Interviewer: What surface of the target does this antibody Fv cover?

Designer: The target is a MoaD/ThiS family protein from Sphingomonadaceae. The Fv covers several strands and their neighbouring loops, where a hydrophobic patch lies among charged side chains. All structures and binding effects here are computed predictions, not measurements.

Interviewer: The target sequence is: MTEVQIELCGRLADQLGRQISAVVPDRGLAVEGLLATLSTTFPPLEVPIASGRIKVCVNDEIVSQDYVVQPQDEVALFPPVSGG

The starting design is: VH: QVQLVQSGGEVKKPGASVKVSCKASGYTFTDHRISWVRQAPGQGLEWMGWINPNRGNTNYEQKFQGRVTMTTDTSTGTAYMELRSLTSDDTAVYYCARAAYFEGYDFINRTMDVWGQGTTVTVSS VL: DIQLTQSPDSLAVSLGERATINCKSSQSLYQSDFGKNLLAWYQQKPGQPPKLLIYWASTRLSGVPDRFSGSGSGTDFTLTISSLQAEDVAVYYCQQSLRRSKTFGGGTKVDIK

Computed backbone of the complex, before any changes:
């Protein structure tokens, strides 16, 4: 199990700070599983995650729920941009 | 005042290595990635990769994979770039640059808002 | 990899006149989940490092004069200097940050006519 630093963007950072952490198995954890863990650990993320409004960026690319996050990956979360 | 100050110019022979330093000041060093960009004489800009000082992890441009090593010393706020197996094609000015953090976003938007003054590396026989 | 092609390679513009620099990308730079075009513009004066002017295609960095503006979307982008000043003599570069591999355009040299 390795601690992964997760960058928060936009108003998520206003609520929780620029970085949070989660523990990821050495073999990896799918984004869906990571989001479930974060939803239970950080209450401000529960509604955004449940509504599908959180996007996950890994190593500078937005990824799907099936992507397997590795311990050394750079992970960022951001809310959808309202004026896009 | 955010500032990046680089080490002085160097002259190297083919096959040698060079290590360029980049001392950051005026901000929290671990909050921003550091990119390295080079510019051969009379040429454009070439991105080499970045390092995240928070964890020490890196992302190298494929062309440099295996020849470049980027590191940081968080106690001094200093980033380093080492390029090995130099050839005359590596003659360039090497810049360090801080990744921007715009409106709370710096994930995939890796623009460079503060640059070092550059370090000239000359590779000649 | 994403290729960025700038045009023209160089231009000469009279003081106070409009300078227009184009950047064309081999792929769309629009990121739909973010709602932005991930294209930046840099200015590099002789003997100096590059300086960031514009990010997200059209957002001017604080402290950059109003005469600089960016426009365009998708694959076609433009940097405009509405009234060229003497201190604007430089090479201008576009840069994409959509992919892991960051690339720059070849540069456009702007001179006084």
């Amino acid at each position: 199990m390795t601690e992964v630093q997760i960058e928060l963007c936009g108003r998520l950072a206003d609520q929780l700070g620029r970085q949070i952490s989660a523990v990821v198995p050495d073999r990896g954890l799918a984004v869906e599983g990571l989001l479930a863990t974060l939803s239970t650990t950080f209450p401000p993320l529960e509604v955004p995650i449940a509504s599908g409004r959180i996007k996950v960026c890994v190593n500078d690319e937005i990824v799907s729920q099936d992507y397997v996050v590795q311990p050394q990956d750079e992970v960022a979360l951001f809310p959808p941009v309202s004026g896009g | 005042q955010v500032q990046l100050v680089q080490s002085g110019g160097e002259v190297k022979k083919p096959g040698a290595s060079v290590k360029v330093s980049c001392k950051a000041s005026g901000y929290t060093f671990t909050d921003h990635r550091i990119s390295w960009v080079r510019q051969a004489p009379g040429q454009g800009l070439e991105w080499m990769g970045w390092i995240n000082p928070n964890r020490g992890n890196t992302n190298y441009e494929q062309k440099f994979q295996g020849r470049v090593t980027m590191t940081t010393d968080t106690s001094t706020g200093t980033a380093y770039m080492e390029l090995r197996s130099l050839t005359s094609d590596d003659t360039a000015v090497y810049y360090c640059a801080r990744a921007a953090y715009f409106e709370g976003y710096d994930f995939i938007n890796r623009t460079m808002d503060v640059w070092g003054q550059g370090t000239t590396v000359t590779v000649s026989s | 990899d994403i290729q960025l092609t700038q045009s023209p390679d160089s231009l000469a513009v009279s003081l106070g006149e409009r300078a227009t620099i184009n950047c064309k990308s081999s792929q769309s730079l629009y990121q739909s989940d973010f709602g932005k075009n991930l294209l930046a513009w840099y200015q590099q004066k002789p003997g100096q490092p590059p300086k960031l002017l514009i990010y997200w295609a059209s957002t001017r960095l604080s402290g950059v004069p109003d005469r600089f503006s960016g426009s365009g979307s998708g694959t076609d982008f433009t940097l405009t200097i509405s009234s060229l000043q003497a201190e604007d003599v430089a090479v201008y570069y576009c840069q994409q940050s959509l992919r892991r591999s960051k690339t720059f355009g070849g540069g456009t040299k702007v001179d006084i006519k």

Numbering is sequential along each chain. Binder residues carry HC or LC, for heavy or light chain, and the rest belong to the target.

The first trial pairs HC Phe107Asp with LC Tyr30Lys. The phenylalanine, in CDR-H3, rests against Cys9, Cys57, Ala76 and Phe78, while the tyrosine has no stable contact. What is the expected effect?

Designer: They are expected to diminish binding, and the variant cannot be placed reliably on the target. A charge on that hydrophobic patch is probably costly, though either replacement could contribute.

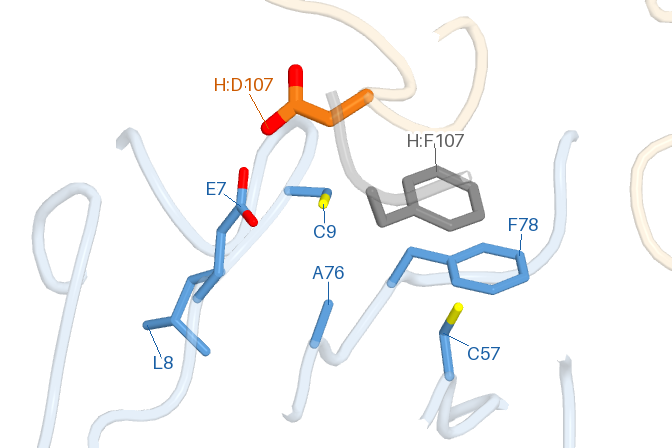
HC Phe107Asp is overlaid on the earlier pose near Cys9, Cys57, Ala76 and Phe78, with the old side chain gray, the new one orange and target residues blue. Here and below, any dashes link polar atoms that lie close in one sampled model; some don't hold up in repeat predictions, and the text doesn't count them.

Interviewer: LC Asp33, in CDR-L1, forms a salt bridge with Lys55 and touches Ile62 and Phe78. Should LC Asp33Lys go into affinity maturation?

Designer: No, it is predicted to undermine binding. No dependable pose emerges, plausibly because attraction to Lys55 becomes repulsion.

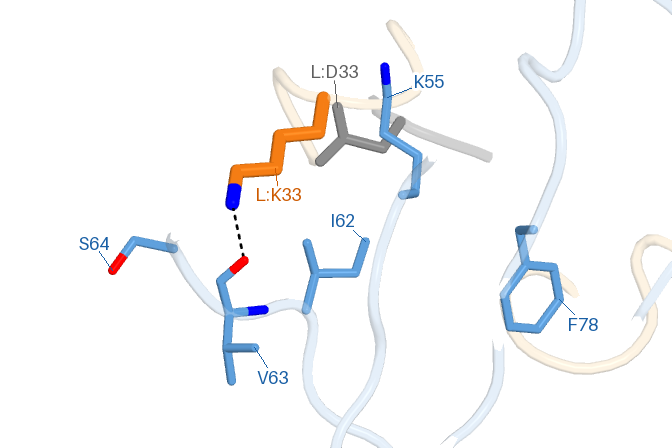
LC Asp33Lys is shown with Lys55, Ile62 and Phe78.

Interviewer: HC Arg33 pairs with Asp60 and Glu74, and HC Asp106 pairs with Arg18 but sits near the like-charged Glu7. Tell me what HC Arg33Ile plus HC Asp106Lys does to affinity.

Designer: Predicted affinity stays about level, so the starting design remains the current lead. The isoleucine only grazes Glu74, while the lysine bridges to Glu7, perhaps offsetting the lost charge pairs.

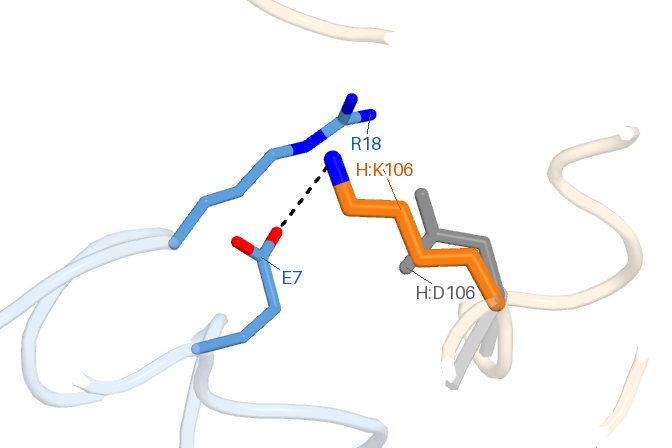
HC Asp106Lys is shown with Glu7 and Arg18.

Interviewer: In CDR-H3, HC Ile108 leans on Cys57 and HC Asn109 has no lasting contact. What should we expect from HC Ile108Pro with HC Asn109Arg?

Designer: They are expected to enhance binding, and both enter the current lead. The arginine forms a salt bridge with Glu7, which the proline just brushes. Charge pairing and a stiffer loop could each help.

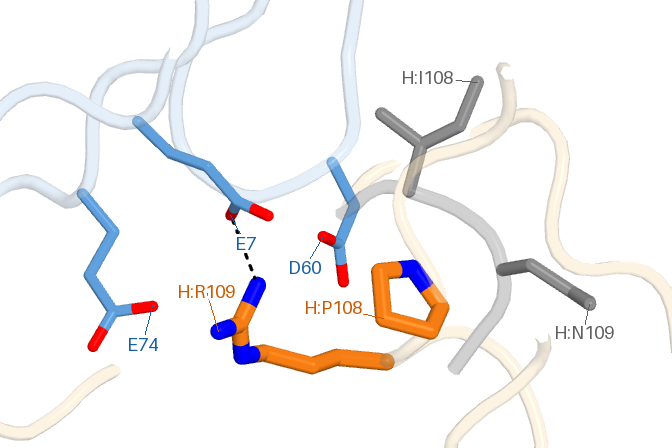
HC Ile108Pro and HC Asn109Arg appear with Glu7, Asp60 and Glu74, the old binder overlaid on the new pose.

Interviewer: Now HC Ala100 makes no regular contact, HC Tyr101 hydrogen-bonds to Arg18, and LC Arg100, in CDR-L3, touches Asn59. Should HC Ala100Thr, HC Tyr101Leu and LC Arg100Ser go forward?

Designer: Yes, they seem to boost modelled binding, and all are kept. Neither new HC residue holds onto the target. The serine still touches Asn59, and its backbone hydrogen-bonds to Glu61. A smaller residue may let the loop settle closer, but its share is not isolated.

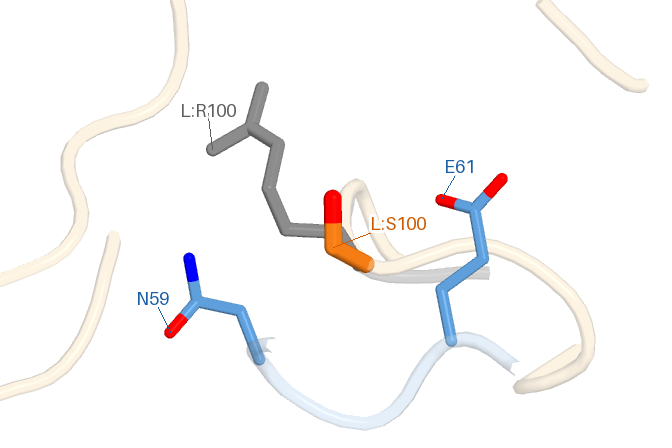
LC Arg100Ser is shown with Asn59 and Glu61.

Interviewer: Given those contacts with Asn59 and Glu61, tell me what LC Ser100Tyr does to affinity.

Designer: It lowers predicted affinity sharply, so serine stays. Tyrosine bonds to the Asn59 backbone and lies against Asn59, Asp60 and Glu61, but the backbone bond to Glu61 disappears, and HC Asn57 loses Gln72. Its bulk probably disturbs the wider fit.

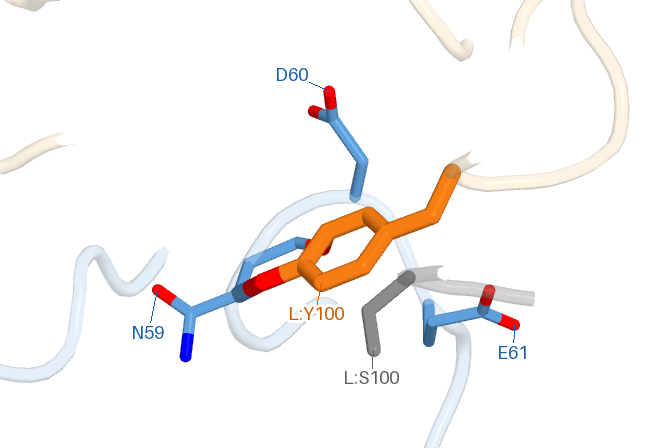
LC Ser100Tyr is shown with Asn59, Asp60 and Glu61.

Interviewer: HC Phe107 now contacts Cys57 and Phe78, and LC Leu98 skims Asp60 and Glu61. What is the expected effect of HC Phe107Leu with LC Leu98Ile?

Designer: Essentially no effect on binding is expected, and neither is kept. The new leucine lightly touches Phe78 and Val81, and the isoleucine behaves like its predecessor. Both preserve hydrophobic character, which may explain the tolerance.

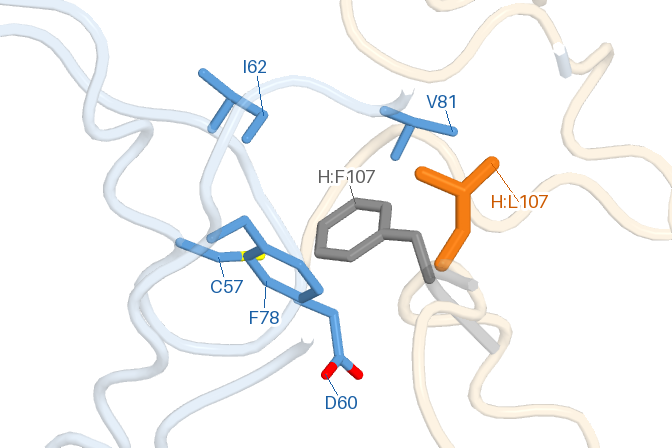
HC Phe107Leu is shown with Cys57, Phe78 and Val81.

Interviewer: HC Thr111, in CDR-H3, has no consistent target contact. Should HC Thr111His be included?

Designer: Yes, it is predicted to boost binding and joins the current lead. Histidine has no consistent contact either, so the contacts leave this gain unexplained.

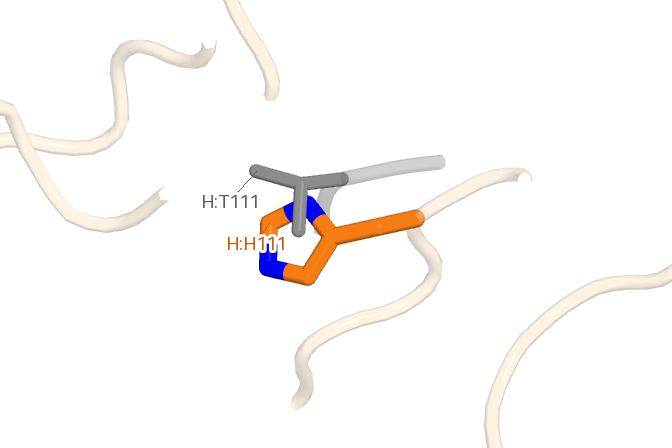
HC Thr111His is shown with no target residue close enough to draw.

Interviewer: HC Arg55, in CDR-H2, hydrogen-bonds to the backbones of Pro71 and Asp73. What does HC Arg55Ser do to affinity?

Designer: It lowers computed affinity, so arginine stays. Serine bonds to Glu74 instead, and seems too short to reach that stretch of backbone.

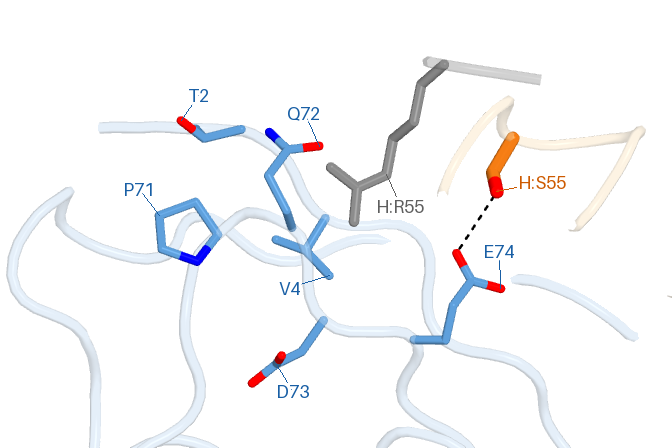
HC Arg55Ser is shown with Pro71, Asp73 and Glu74.

Interviewer: HC Phe102, in CDR-H3, sits against Glu7, Ala76 and Phe78. What is expected of HC Phe102Ile?

Designer: It is expected to enhance binding and is carried forward. Isoleucine has no stable contact itself, but HC Tyr105 gains a backbone bond with Gly10 and contact with Arg18. Removing the ring may let the loop seat differently.

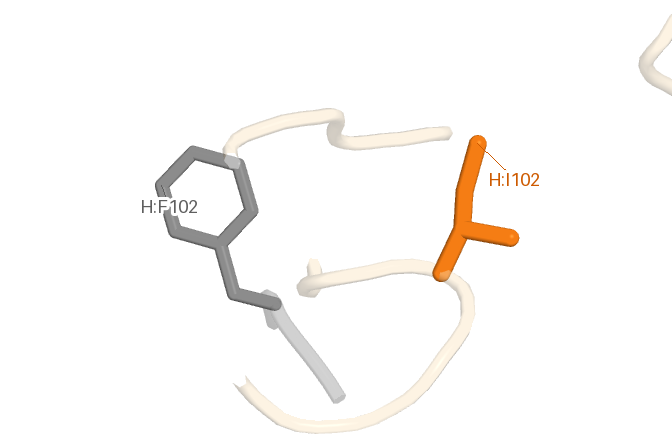
HC Phe102Ile appears with the old binder overlaid on the new pose and no target residue near enough to draw.

Interviewer: HC Asn54 has no steady partner, HC Arg55 holds the Pro71 and Asp73 backbones, and HC Phe107 now touches Val81. Should HC Asn54Glu, HC Arg55Ser and HC Phe107Ala go forward together?

Designer: No, they are predicted to undermine binding severely. The pose shifts, with glutamate bonding to Gln19, serine bonding to Glu74 and alanine scarcely reaching Phe78. The serine is already unfavorable alone, and shrinking the hydrophobic side chain may add to the cost.

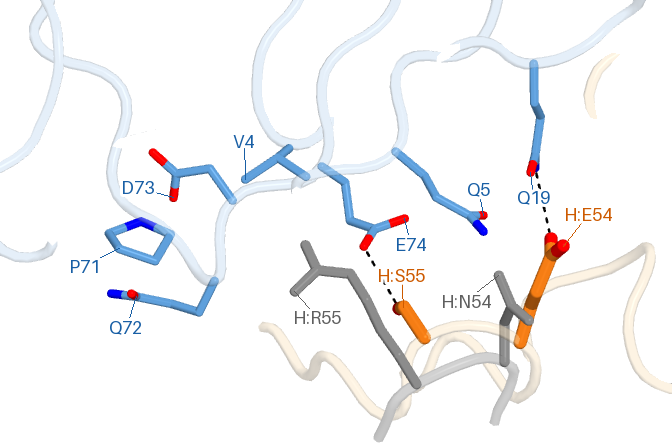
HC Arg55Ser and HC Asn54Glu are shown with Gln19, Pro71, Asp73 and Glu74.

Interviewer: HC Arg109 now hydrogen-bonds to the Asp60 backbone. Tell me what reverting it, HC Arg109Asn, does to affinity.

Designer: It leaves predicted affinity about unchanged, and the current lead keeps arginine. Asparagine loses the contact, but HC Arg110 gains a salt bridge with Asp60, possibly compensating.

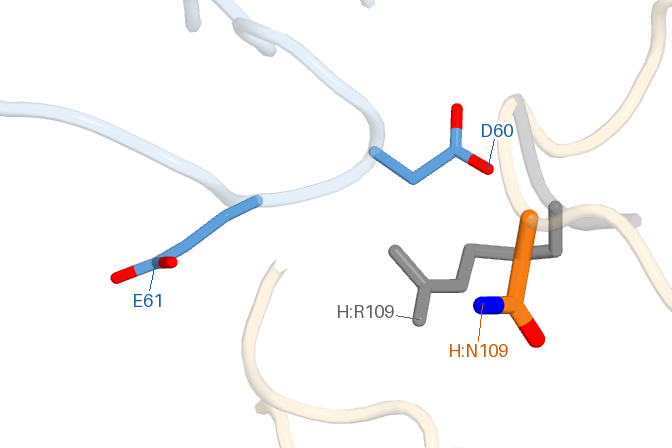
HC Arg109Asn is shown with Asp60 and Glu61.

Interviewer: HC Trp50 lies against Asn59 and Glu74. HC Tyr105 bonds to Gly10 through its backbone and touches Ala13 and Arg18, while LC Arg99 grazes Glu61. What is the expected effect of HC Trp50Lys, HC Tyr105Asn and LC Arg99Pro?

Designer: They are expected to diminish binding greatly and are dropped. The model finds no reliable pose. Lost aromatic packing or a proline distorting CDR-L3 could be responsible.

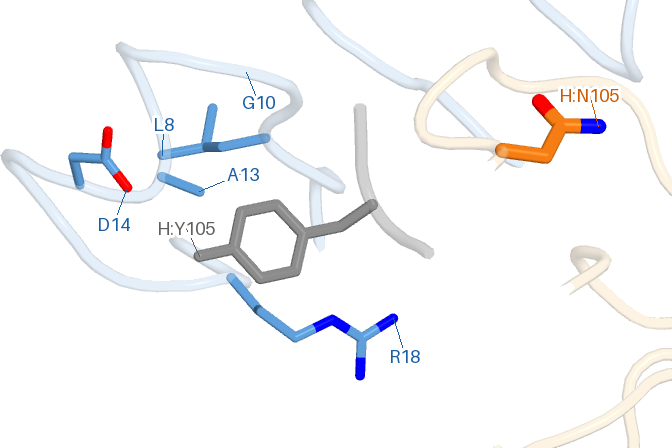
HC Tyr105Asn is overlaid on the earlier pose near Gly10, Ala13 and Arg18.

Interviewer: HC Tyr105 has those same contacts, HC Arg110 pairs with Glu7, and LC Asp33 pairs with Lys55 and shares a backbone bond with Val81. Should HC Tyr105Asn, HC Arg110Lys and LC Asp33Ala advance?

Designer: No, they seem to undermine modelled binding. Asparagine touches Gly10, lysine bonds to the Asp60 backbone, and alanine rests on Lys55 and Ile62. Both salt bridges vanish, and HC Pro108 loses Cys9 and Ala76, so several causes are plausible.

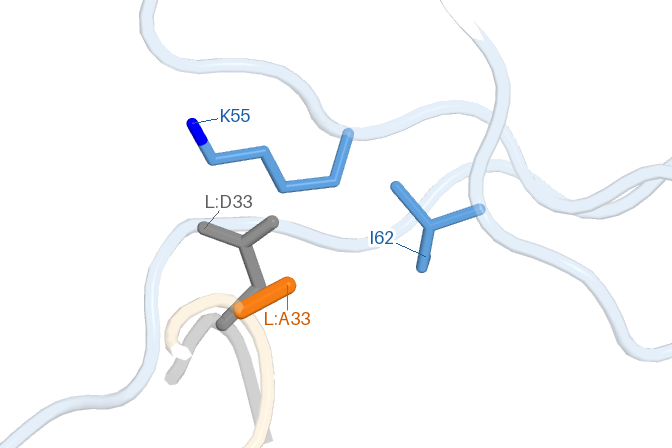
LC Asp33Ala is shown with Lys55 and Ile62.

Interviewer: LC Ser97, in CDR-L3, only brushes Asp60. Tell me what LC Ser97Leu does to affinity.

Designer: It raises predicted affinity and is kept. Leucine has no lasting target contact, but LC Gln31 gains Ile62 and LC Asp33 gains Pro80, while some CDR-H2 contacts go. The benefit is probably indirect.

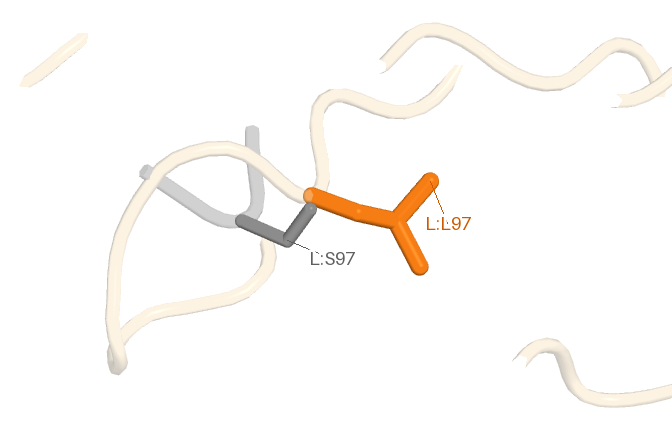
LC Ser97Leu is shown with no target residue within drawing range.

Interviewer: Which design is best overall?

Designer: The current lead, which has a confidently modelled interface and is predicted to bind far better than the start. It carries HC Ala100Thr, HC Tyr101Leu, HC Phe102Ile, HC Ile108Pro, HC Asn109Arg, HC Thr111His, LC Ser97Leu and LC Arg100Ser.

Its sequence is: VH: QVQLVQSGGEVKKPGASVKVSCKASGYTFTDHRISWVRQAPGQGLEWMGWINPNRGNTNYEQKFQGRVTMTTDTSTGTAYMELRSLTSDDTAVYYCARATLIEGYDFPRRHMDVWGQGTTVTVSS VL: DIQLTQSPDSLAVSLGERATINCKSSQSLYQSDFGKNLLAWYQQKPGQPPKLLIYWASTRLSGVPDRFSGSGSGTDFTLTISSLQAEDVAVYYCQQLLRSSKTFGGGTKVDIK

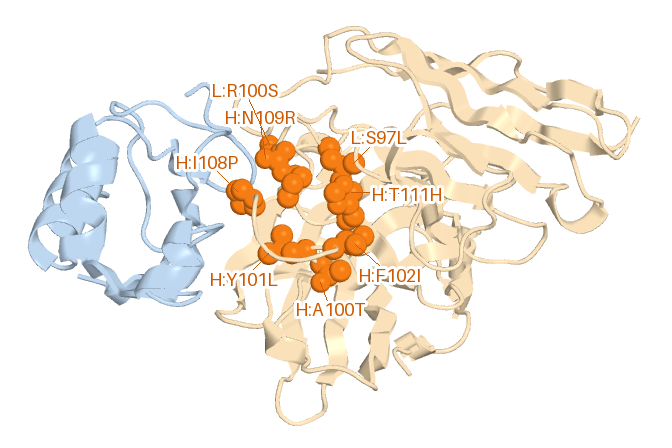
The final complex shows the target pale blue, the binder pale orange and side chains that differ from the start as orange spheres.

Interviewer: What does this target want from a binder?

Designer: The predictions favor nonpolar cover over Cys9, Cys57, Ala76, Phe78 and Val81, supplied by HC Pro108 and HC Phe107, with leucine apparently tolerated in place of the latter. Around that patch, they favor acidic LC Asp33 facing Lys55, the long hydrogen-bond donor HC Arg55 reaching the Pro71 and Asp73 backbones, and small LC Ser100 beside Glu61.

The best model also retains aromatic packing from HC Trp50 and HC Tyr105, and basic partners for Glu7, Asp60, Glu61 and Glu74, though no trial isolates those residues. HC Ile102, HC His111 and LC Leu97 are favored without steady contacts of their own.

The predictions argue against a positive charge facing Lys55, a bulky ring replacing LC Ser100, and shortening HC Arg55 to serine. Less certainly, since the evidence comes from combined replacements, they also disfavor a charged or tiny residue in place of HC Phe107.